Nanobody swaps against the ABM domain-containing protein from Chloroflexota, worked through one mutant at a time

The surface this nanobody covers has two parts: a helical face with a tryptophan, a leucine and several charged side chains, and a nearby strand where a methionine offers both its greasy side chain and its backbone. All the structures here, and all the verdicts on binding, came out of a model; nobody measured them. Numbering runs straight along each chain, not by an antibody scheme.

Target, ABM domain-containing protein: MGIRLVVSMQALPGKREVFIEESRQNAARVQNEKGCIEFKYLQDIEDPDNFILLENWADQESLELHWEGLRSRPPRSEEIRIMHGMERYEYTEGN

Starting nanobody: DVQLVESGGGLVHPGGSLRLSCAASGRGLFFSAMGWFRQAPGKDREFVAAIDNTLRKTYYADSVQGRFTISRDNDKNSVYLQMNSLKPEDTAVYYCAAAFYARDVRDAKDYKYWGRGTQVTVSS

Modelled complex:
């Protein structure tokens, strides 16, 4: 059973470029983690400070390992961006 | 914006039971952590119970372990606290809290969304 996360974020005023650069570095690291199928930041065409992170994980175990890794790293600064939404979808590869 | 609404508080005698409910506004939102904190008069807010929805684990303060049970309704973005064997020391305002991301589900500082609280009074 695969897991898709859709994470909504807003870069704070004046912090868009810092947010983009940190996000590039984060995606480069996470894309190599066990069970990571997709980890991609997308920018809103109508509001360039608004972003969506699309995550796709092969299974719950892989997502749990990712979460444990986040807890061992320094937290991202909330002076750069805020998270204002998250959605979770479970799926089976289609027949 | 996210709003949390608690219900189910009240007055109960020692040894009684109450079930608290908390509903989060916002369709389709997933909170990695939801939990309950409480504050008695003249004391600091303290952790009671939490669900880590990502790790699918529950956590309890030592003072409530075995008496309180936290549970959730995935479809309604709701969390519940079943409180059994209530004692006078359980008297407090109980707050529901939620976070999209929490490093430590027992730490109040990791929660950004808070309800207004519901009073629980355990008295003869």
């Amino acid at each position: 059973m695969g897991i898709r996360l859709v994470v909504s974020m807003q870069a704070l005023p004046g912090k868009r470029e810092v947010f983009i650069e940190e996000s590039r570095q984060n995606a480069a690291r996470v894309q190599n983690e066990k069970g990571c199928i997709e980890f991609k930041y997308l920018q809103d065409i109508e509001d360039p400070d608004n972003f969506i992170l699309l995550e796709n994980w092969a299974d719950q175990e892989s997502l749990e390992l990712h979460w444990e890794g986040l807890r061992s790293r320094p937290p991202r600064s909330e002076e750069i961006r805020i998270m204002h939404g998250m959605e979770r979808y479970e799926y089976t590869e289609g027949n | 914006d996210v709003q949390l609404v608690e219900s189910g508080g009240g007055l109960v005698h020692p040894g009684g039971s109450l079930r608290l409910s908390c509903a989060a506004s916002g369709r389709g939102l997933f909170f990695s952590a939801m939990g309950w904190f409480r504050q008695a008069p003249g004391k600091d807010r303290e952790f009671v119970a939490a669900i880590d929805n990502t790790l699918r684990k529950t956590y309890y303060a030592d003072s409530v372990q075995g008496r309180f049970t936290i549970s959730r309704d995935n479809d309604k973005n709701s969390v519940y606290l079943q409180m059994n064997s209530l004692k006078p020391e359980d008297t407090a305002v109980y707050y529901c809290a939620a976070a999209f991301y929490a490093r430590d589900v027992r730490d109040a500082k990791d929660y950004k969304y808070w309800g207004r609280g519901t009073q629980v009074t355990v008295s003869s």

In the starting model, binder F30 (CDR1) paired backbone to backbone with target M86 and lay over M86, E87 and R88. Binder F100 (CDR3) covered M83, H84, G85 and M86. On the helical side, binder S32, T54 and Y101 met target W67, L55 lay on E64 and R71, and D52 formed a salt bridge with R71. Binder R103 hydrogen-bonded to the 70-73 stretch. This was the first incumbent, and each mutant below was built on the incumbent of its moment.

The first mutant carried F30Y, A102L and Y113F. Assessed together, they were predicted to underperform the incumbent, which stayed. Y30 kept its backbone pairing with target M86 but no longer lay against E87. L102 only brushed R71, where A102 had also touched W67, and F113 lost Y113's light touch on M83 and H84. A new salt bridge from binder R56 to target E64 didn't make up for it. The contacts don't say which swap did the harm.

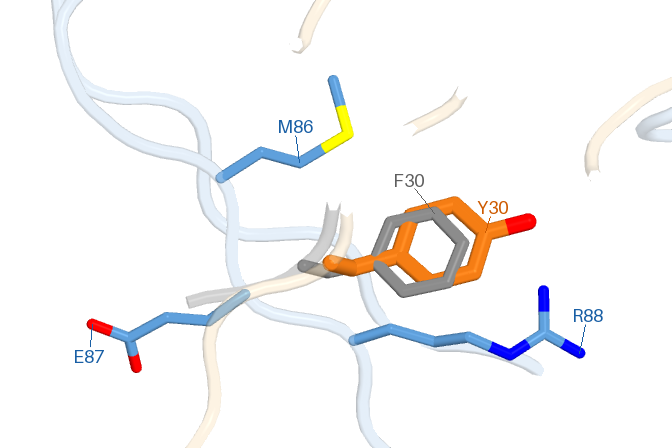
Close-up of F30Y, with the old side chain gray, the new one orange and target residues M86, E87 and R88 blue. Throughout, dashed lines are the polar contacts of just the one model drawn; the description keeps to bonds found in a majority of the models.

Next came F30N, Y101D and K112L. The predicted binding call for the trio was a loss, and the incumbent stayed. F30 had covered target M86, E87 and R88, Y101 had sat on W67 and L70, and K112 had touched nothing steadily. The model found no placement it trusted for the mutant, so its new contacts are unknown. A likely reason is that N30 and D101 put polar or charged groups where aromatic rings had met greasy side chains.

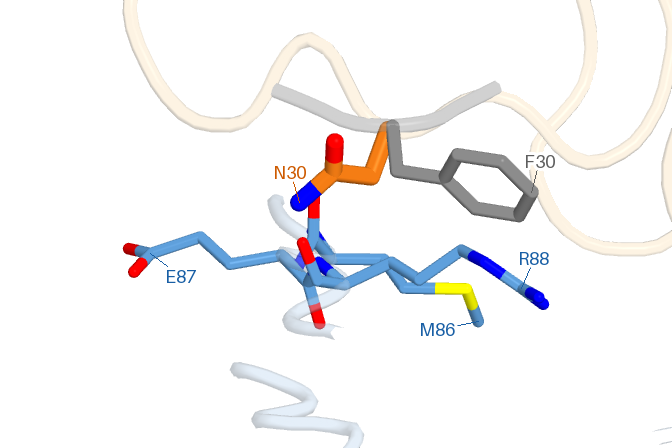
Close-up of F30N, laid onto the earlier design's pose, with target M86, E87 and R88.

Another mutant combined L29R, S32F and F100L. The short version: likely worse binding, so no change of incumbent. F32 reached target M86 as well as W67, and R29 made only glancing contacts around H84 to E87. L100 kept M83, H84 and G85 but lost M86. Elsewhere, T54 lost its backbone hydrogen bond to Q60 and L55 came off E64. Bulk gained at position 32 apparently didn't pay for those losses, though the three swaps can't be separated.

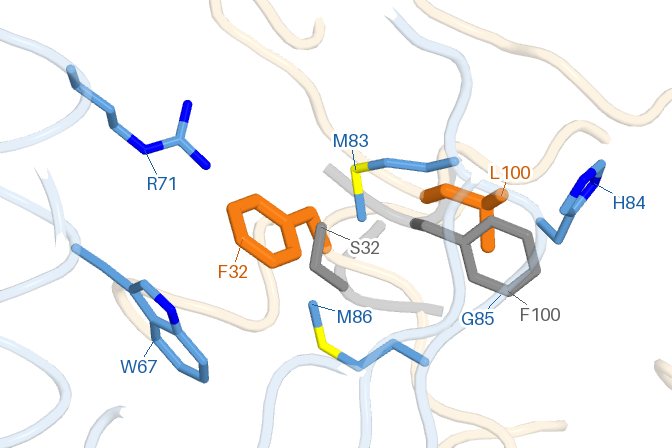
Close-up of F100L and S32F, with target W67, R71, M83, H84, G85 and M86.

Then G28S, Y101R and R103G went in together. With them, the modelled association with the target seemed to deteriorate badly, and the incumbent held. G28 had only skimmed target M86 and E87, but Y101 had covered W67 and L70, and R103 had bonded to the backbone of L70, R71 and R73. No trustworthy pose came back. Y101R probably hurt by putting a charge in place of a ring beside greasy side chains, but this trio can't prove it.

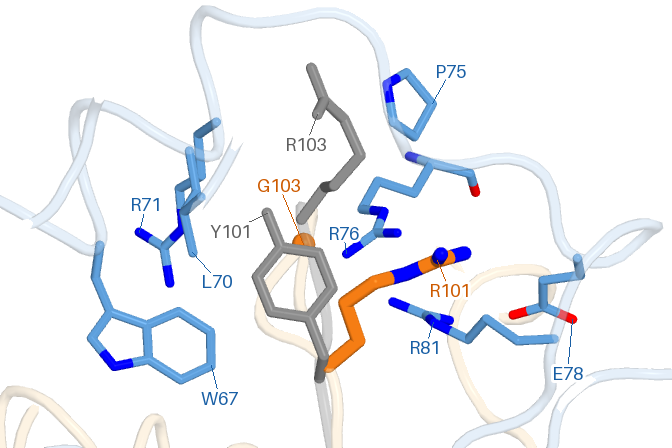
Close-up of R103G and Y101R, laid onto the earlier design's pose, with target W67, L70, R71, P75, R76, E78 and R81.

L55G was tried alone. Assessed on its own, it was predicted to underperform the incumbent, which was kept. L55 had lain on target E64 and R71; G55 has no side chain and touched nothing steadily. The damage spread: D52 lost its salt bridge with R71, T54 its backbone hydrogen bond to Q60, and F30 its contact with E87. R56 did pick up a salt bridge with E64. The simplest inference is that this spot needs a side chain to fill it.

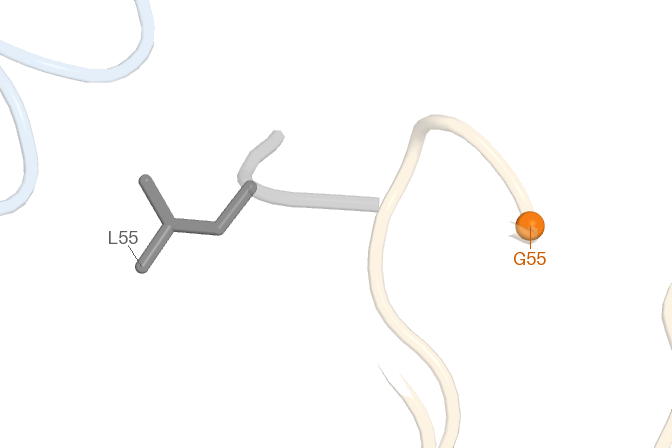
Close-up of L55G, with the old binder laid onto the new pose and no target residue near enough to be drawn.

D52W was also a single swap. The binding call against the target was a loss, and a large one by prediction, so the incumbent stayed. D52 had held target R71 through a salt bridge. Tryptophan is big and uncharged, so it can't replace that, and the model gave no pose worth trusting. Losing the negative charge opposite R71 is the likely reason.

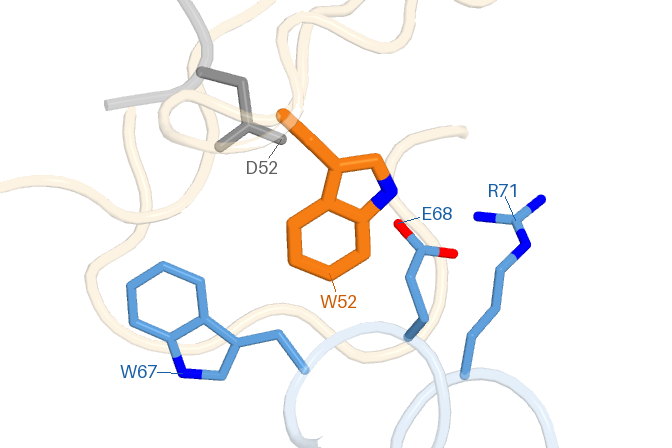
Close-up of D52W, with target W67, E68 and R71.

The following mutant joined S32A, F100I and R103L. The short version: likely much worse binding, and the incumbent stood. Before the swaps, S32 sat against target W67, F100 covered M83 to M86, and R103 bonded to the 70-73 backbone while resting on R71 and P75. Afterwards the pose was unreliable. Leucine can't make the hydrogen bonds that arginine's side chain made, which may be part of the story, but the blame can't be divided here.

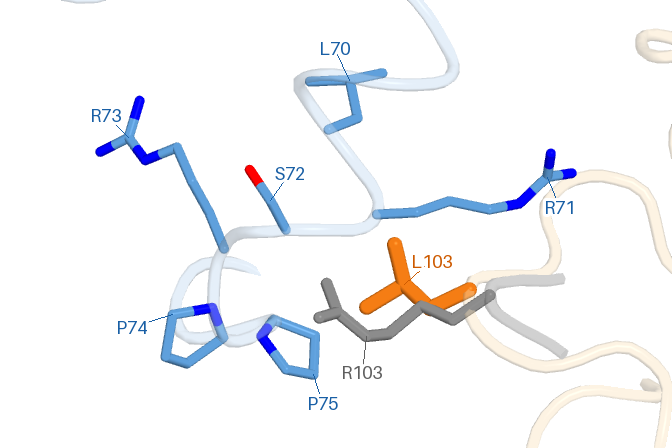
Close-up of R103L, with target L70, R71, S72, R73, P74 and P75.

F30L, F100H and A102L came as a set. With them, the predicted association seemed to deteriorate sharply, leaving the incumbent in place. Both phenylalanines that covered target M86 were replaced at once, while A102 had only grazed W67 and R71. The model couldn't settle the mutant with any confidence. Replacing greasy aromatic surface over the strand is a reasonable suspect, with the weight of each swap unknown.

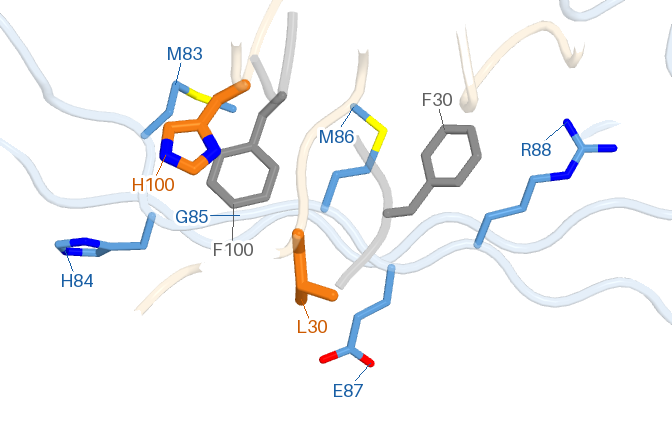
Close-up of F100H and F30L, with target M83, H84, G85, M86, E87 and R88.

F100A took that CDR3 position by itself. Assessed alone, it was predicted to underperform the incumbent, so it wasn't carried forward. F100 had covered target M83, H84, G85 and M86; A100 kept only H84. CDR2 contacts rearranged too: T54 moved its backbone hydrogen bond from Q60 to R88, L55 took up one to Q60 but left R71, and S32 came away from W67. Alanine is probably just too small to cover this patch.

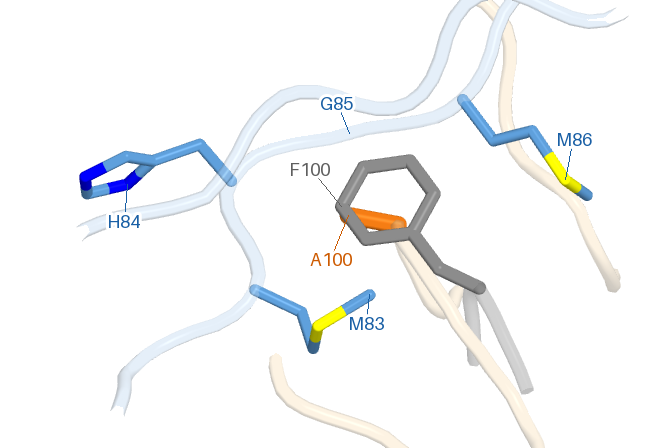
Close-up of F100A, with target M83, H84, G85 and M86.

V105L was a small change further along CDR3. The binding call was a gain, a large one by prediction, and this mutant became the new incumbent. V105 had made no steady contact, while L105 lightly touched target R71. Binder S32 gained a hydrogen bond to W67 and K57 a salt bridge with E68, though L55 lost R71. Leucine's slightly longer greasy side chain may explain the touch on R71, but the contacts don't fully account for so large a jump.

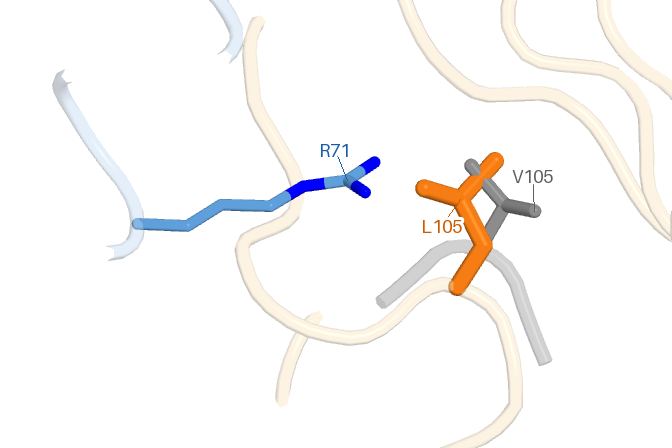
Close-up of V105L, with target R71.

With L105 in place, G28F was tested. The short version: likely worse binding, so the L105 design stayed the incumbent. G28 had skimmed target M86 and E87, and F28 skimmed those plus R88 and Y89. That is more neighbors, but none held firmly. No recorded contact was lost, so the contacts don't explain the drop.

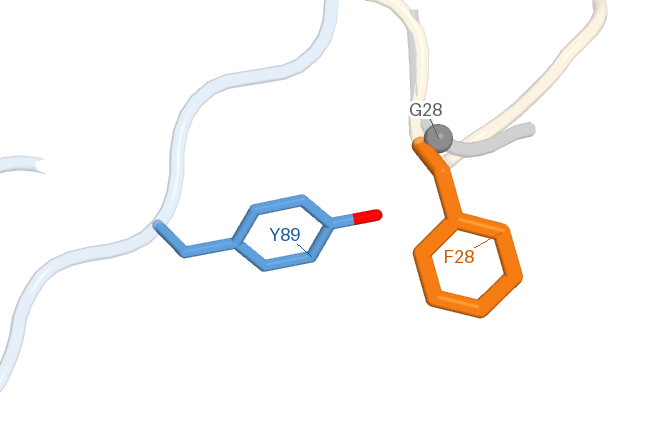
Close-up of G28F, with target Y89.

D52Q went back to CDR2. With it, the association seemed, in the model, to deteriorate by a wide margin, and the incumbent was unchanged. Q52 lay on target W67 but gave up D52's salt bridge with R71, and S32 lost its hydrogen bond to W67. Glutamine is polar but neutral, so the likely problem is again the missing negative charge, as with D52W.

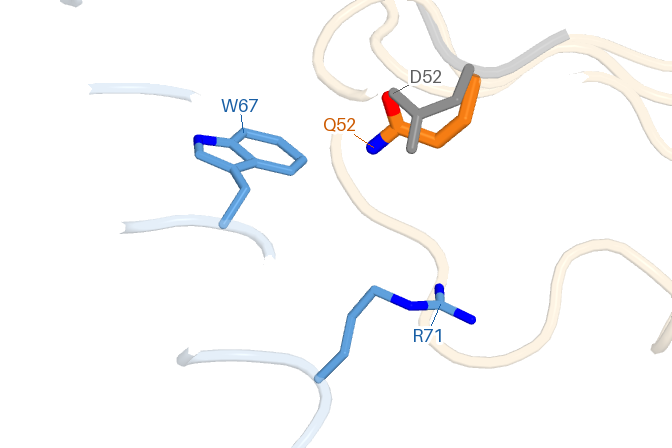
Close-up of D52Q, with target W67 and R71.

R103T was tried on its own. Assessed against the incumbent, it was predicted to underperform heavily and was dropped. R103 had used its side chain to bond to the backbone of target L70, R71 and R73, and its own backbone to bond to R71. T103 only skimmed R71 and P75, with both kinds of bond gone, and S32 lost its bond to W67. Threonine's side chain is probably too short to do arginine's job.

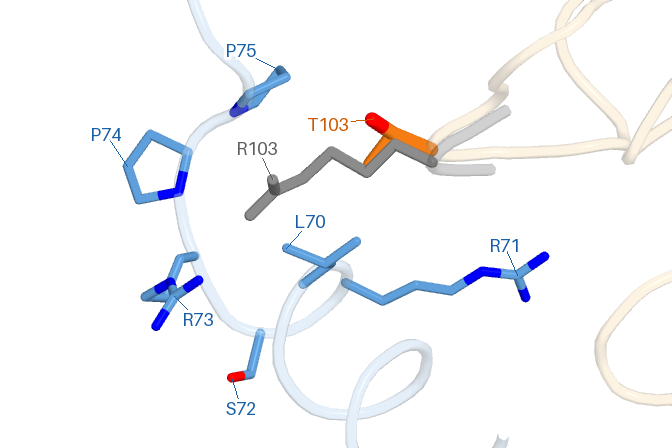
Close-up of R103T, with target L70, R71, S72, R73, P74 and P75.

F100I was then tested alone. The predicted binding call was a loss, again a large one, and the incumbent stayed. F100 still covered target M83, H84, G85 and M86 in the incumbent, but the isoleucine version gave no dependable pose. Isoleucine is greasy but has no ring, so greasiness alone probably isn't enough here.

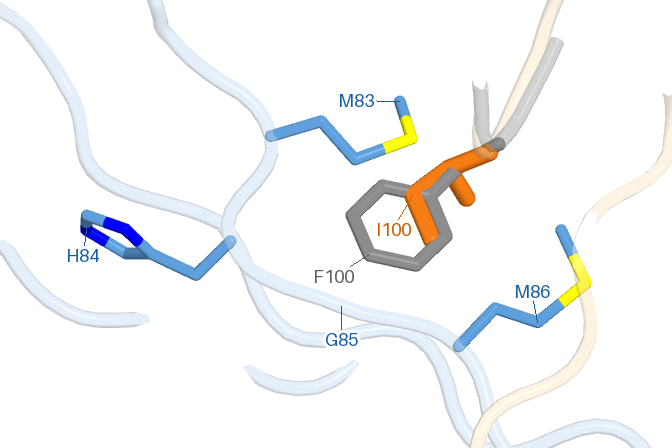
Close-up of F100I, with target M83, H84, G85 and M86.

T54V was a near match in size. The short version: likely better binding, and it became the incumbent, now carrying L105 and V54. V54 kept everything T54 had: the backbone hydrogen bond to target Q60 and the contact with L63 and W67. S32 lost its hydrogen bond to W67, so the contact list doesn't show a net gain. The likely benefit is that valine swaps a polar hydroxyl for a greasy methyl beside L63 and W67.

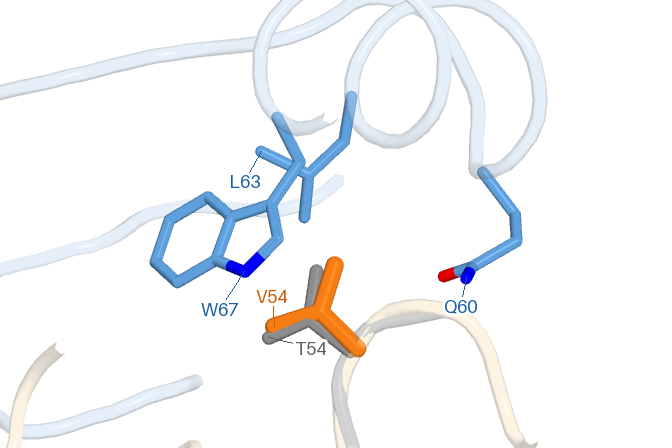
Close-up of T54V, with target Q60, L63 and W67.

A33S, N53Q and R103G were added together. With them, the association seemed, by prediction, to improve, and the mutant took over as incumbent. S33 lightly touched target R71, and Q53, like N53, touched nothing steadily. G103 lost arginine's side-chain bonds but kept the backbone hydrogen bond to R71. D52 gained a hydrogen bond to W67, A102 a backbone one to R71, and Y101 new contact with R71. Keeping the backbone bond, which R103T lost, may be why glycine was tolerated, but the trio shares the credit.

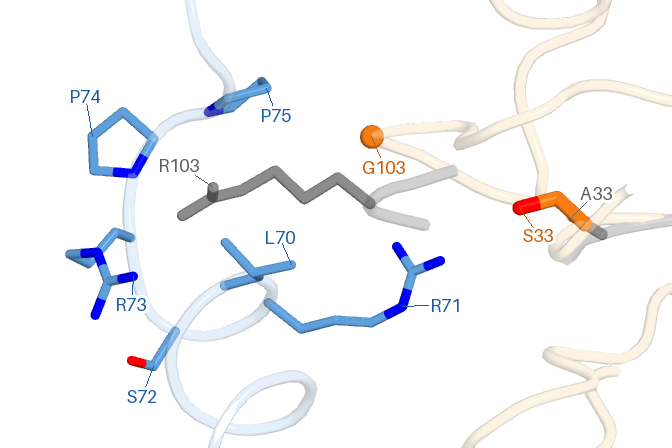
Close-up of R103G and A33S, with target L70, R71, S72, R73, P74 and P75.

F30L was tried alone on this new incumbent. Assessed there, it was predicted to underperform by a large margin, so F30 stayed. F30 had its backbone pairing with target M86 and lay over M86, E87 and R88; with L30 the model had no pose it could stand behind. Leucine is greasy but not aromatic, so the ring itself probably matters.

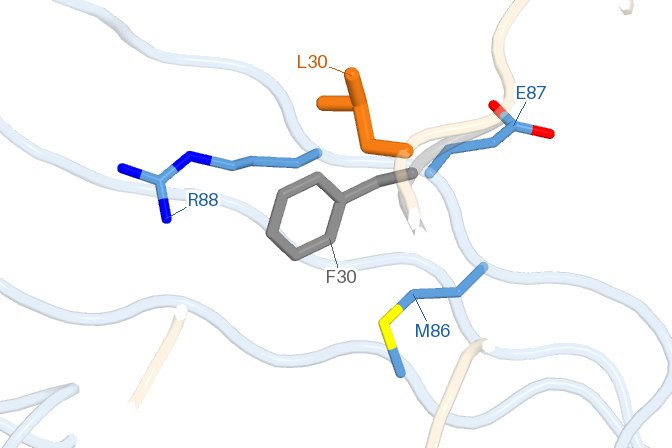
Close-up of F30L, laid onto the earlier design's pose, with target M86, E87 and R88.

S33A put the original alanine back. The predicted binding call was a loss, and the incumbent kept S33. The light touch on target R71 went, along with D52's hydrogen bond to W67 and G103's backbone bond to R71, while R56 ended up near the like-charged R88. This isolates S33 as useful in this background. Its small polar hydroxyl probably helps, though how it supports the neighboring bonds isn't clear.

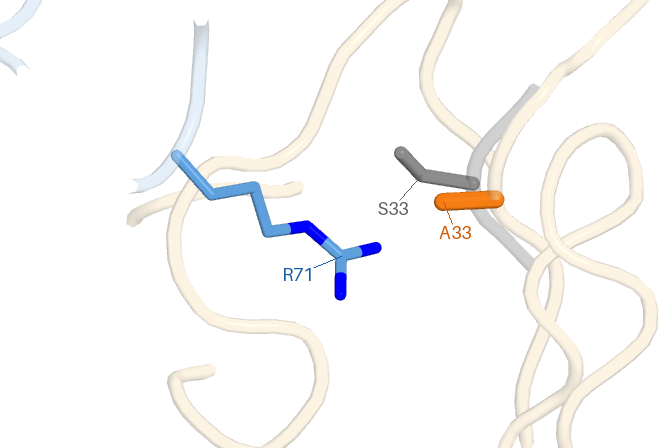
Close-up of S33A, with target R71.

The best design overall was therefore the one carrying A33S, N53Q, T54V, R103G and V105L, predicted to bind far better than the start, with an interface the model was confident about.

Final nanobody: DVQLVESGGGLVHPGGSLRLSCAASGRGLFFSSMGWFRQAPGKDREFVAAIDQVLRKTYYADSVQGRFTISRDNDKNSVYLQMNSLKPEDTAVYYCAAAFYAGDLRDAKDYKYWGRGTQVTVSS

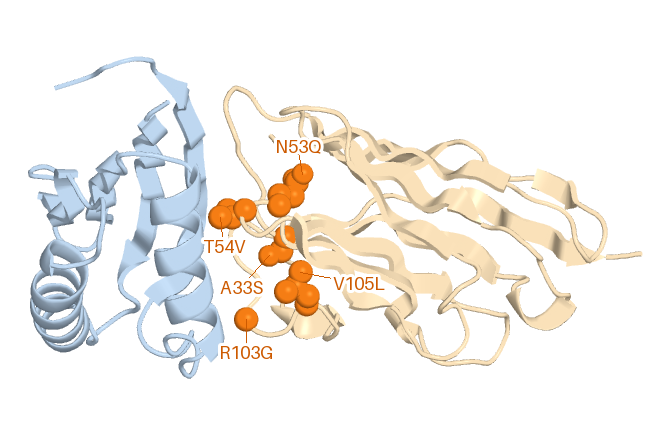
The whole final complex, with the target pale blue, the binder pale orange and the side chains that differ from the start as orange spheres.

So what does this target want from a binder? Over the strand around target M86, the predictions favor phenylalanine at binder positions 30 and 100. L30, A100 and I100 each lost when tested alone, and the other replacements lost in company.

Facing target R71, they favor a negative charge at position 52, since neutral W52 and Q52 both fell far behind. On the helix, they favor a greasy side chain at 55 and valine over threonine at 54, near L63 and W67. Tyrosine at 101 looks worth keeping beside W67 and L70, although D101 and R101 were only tried alongside other swaps.

Around R71, they favor leucine over valine at 105 and serine over alanine at 33. Position 103 is less settled: threonine lost alone, leucine lost in a group, and glycine sat in one losing group and one winning one. If it is changed, the backbone bond to R71 looks like the thing to protect. N53Q was never separated from its partners, so it earns no verdict.

What to avoid, on these predictions, is trimming or replacing the two phenylalanines, neutralizing D52, emptying position 55, or putting a bulky ring at 28.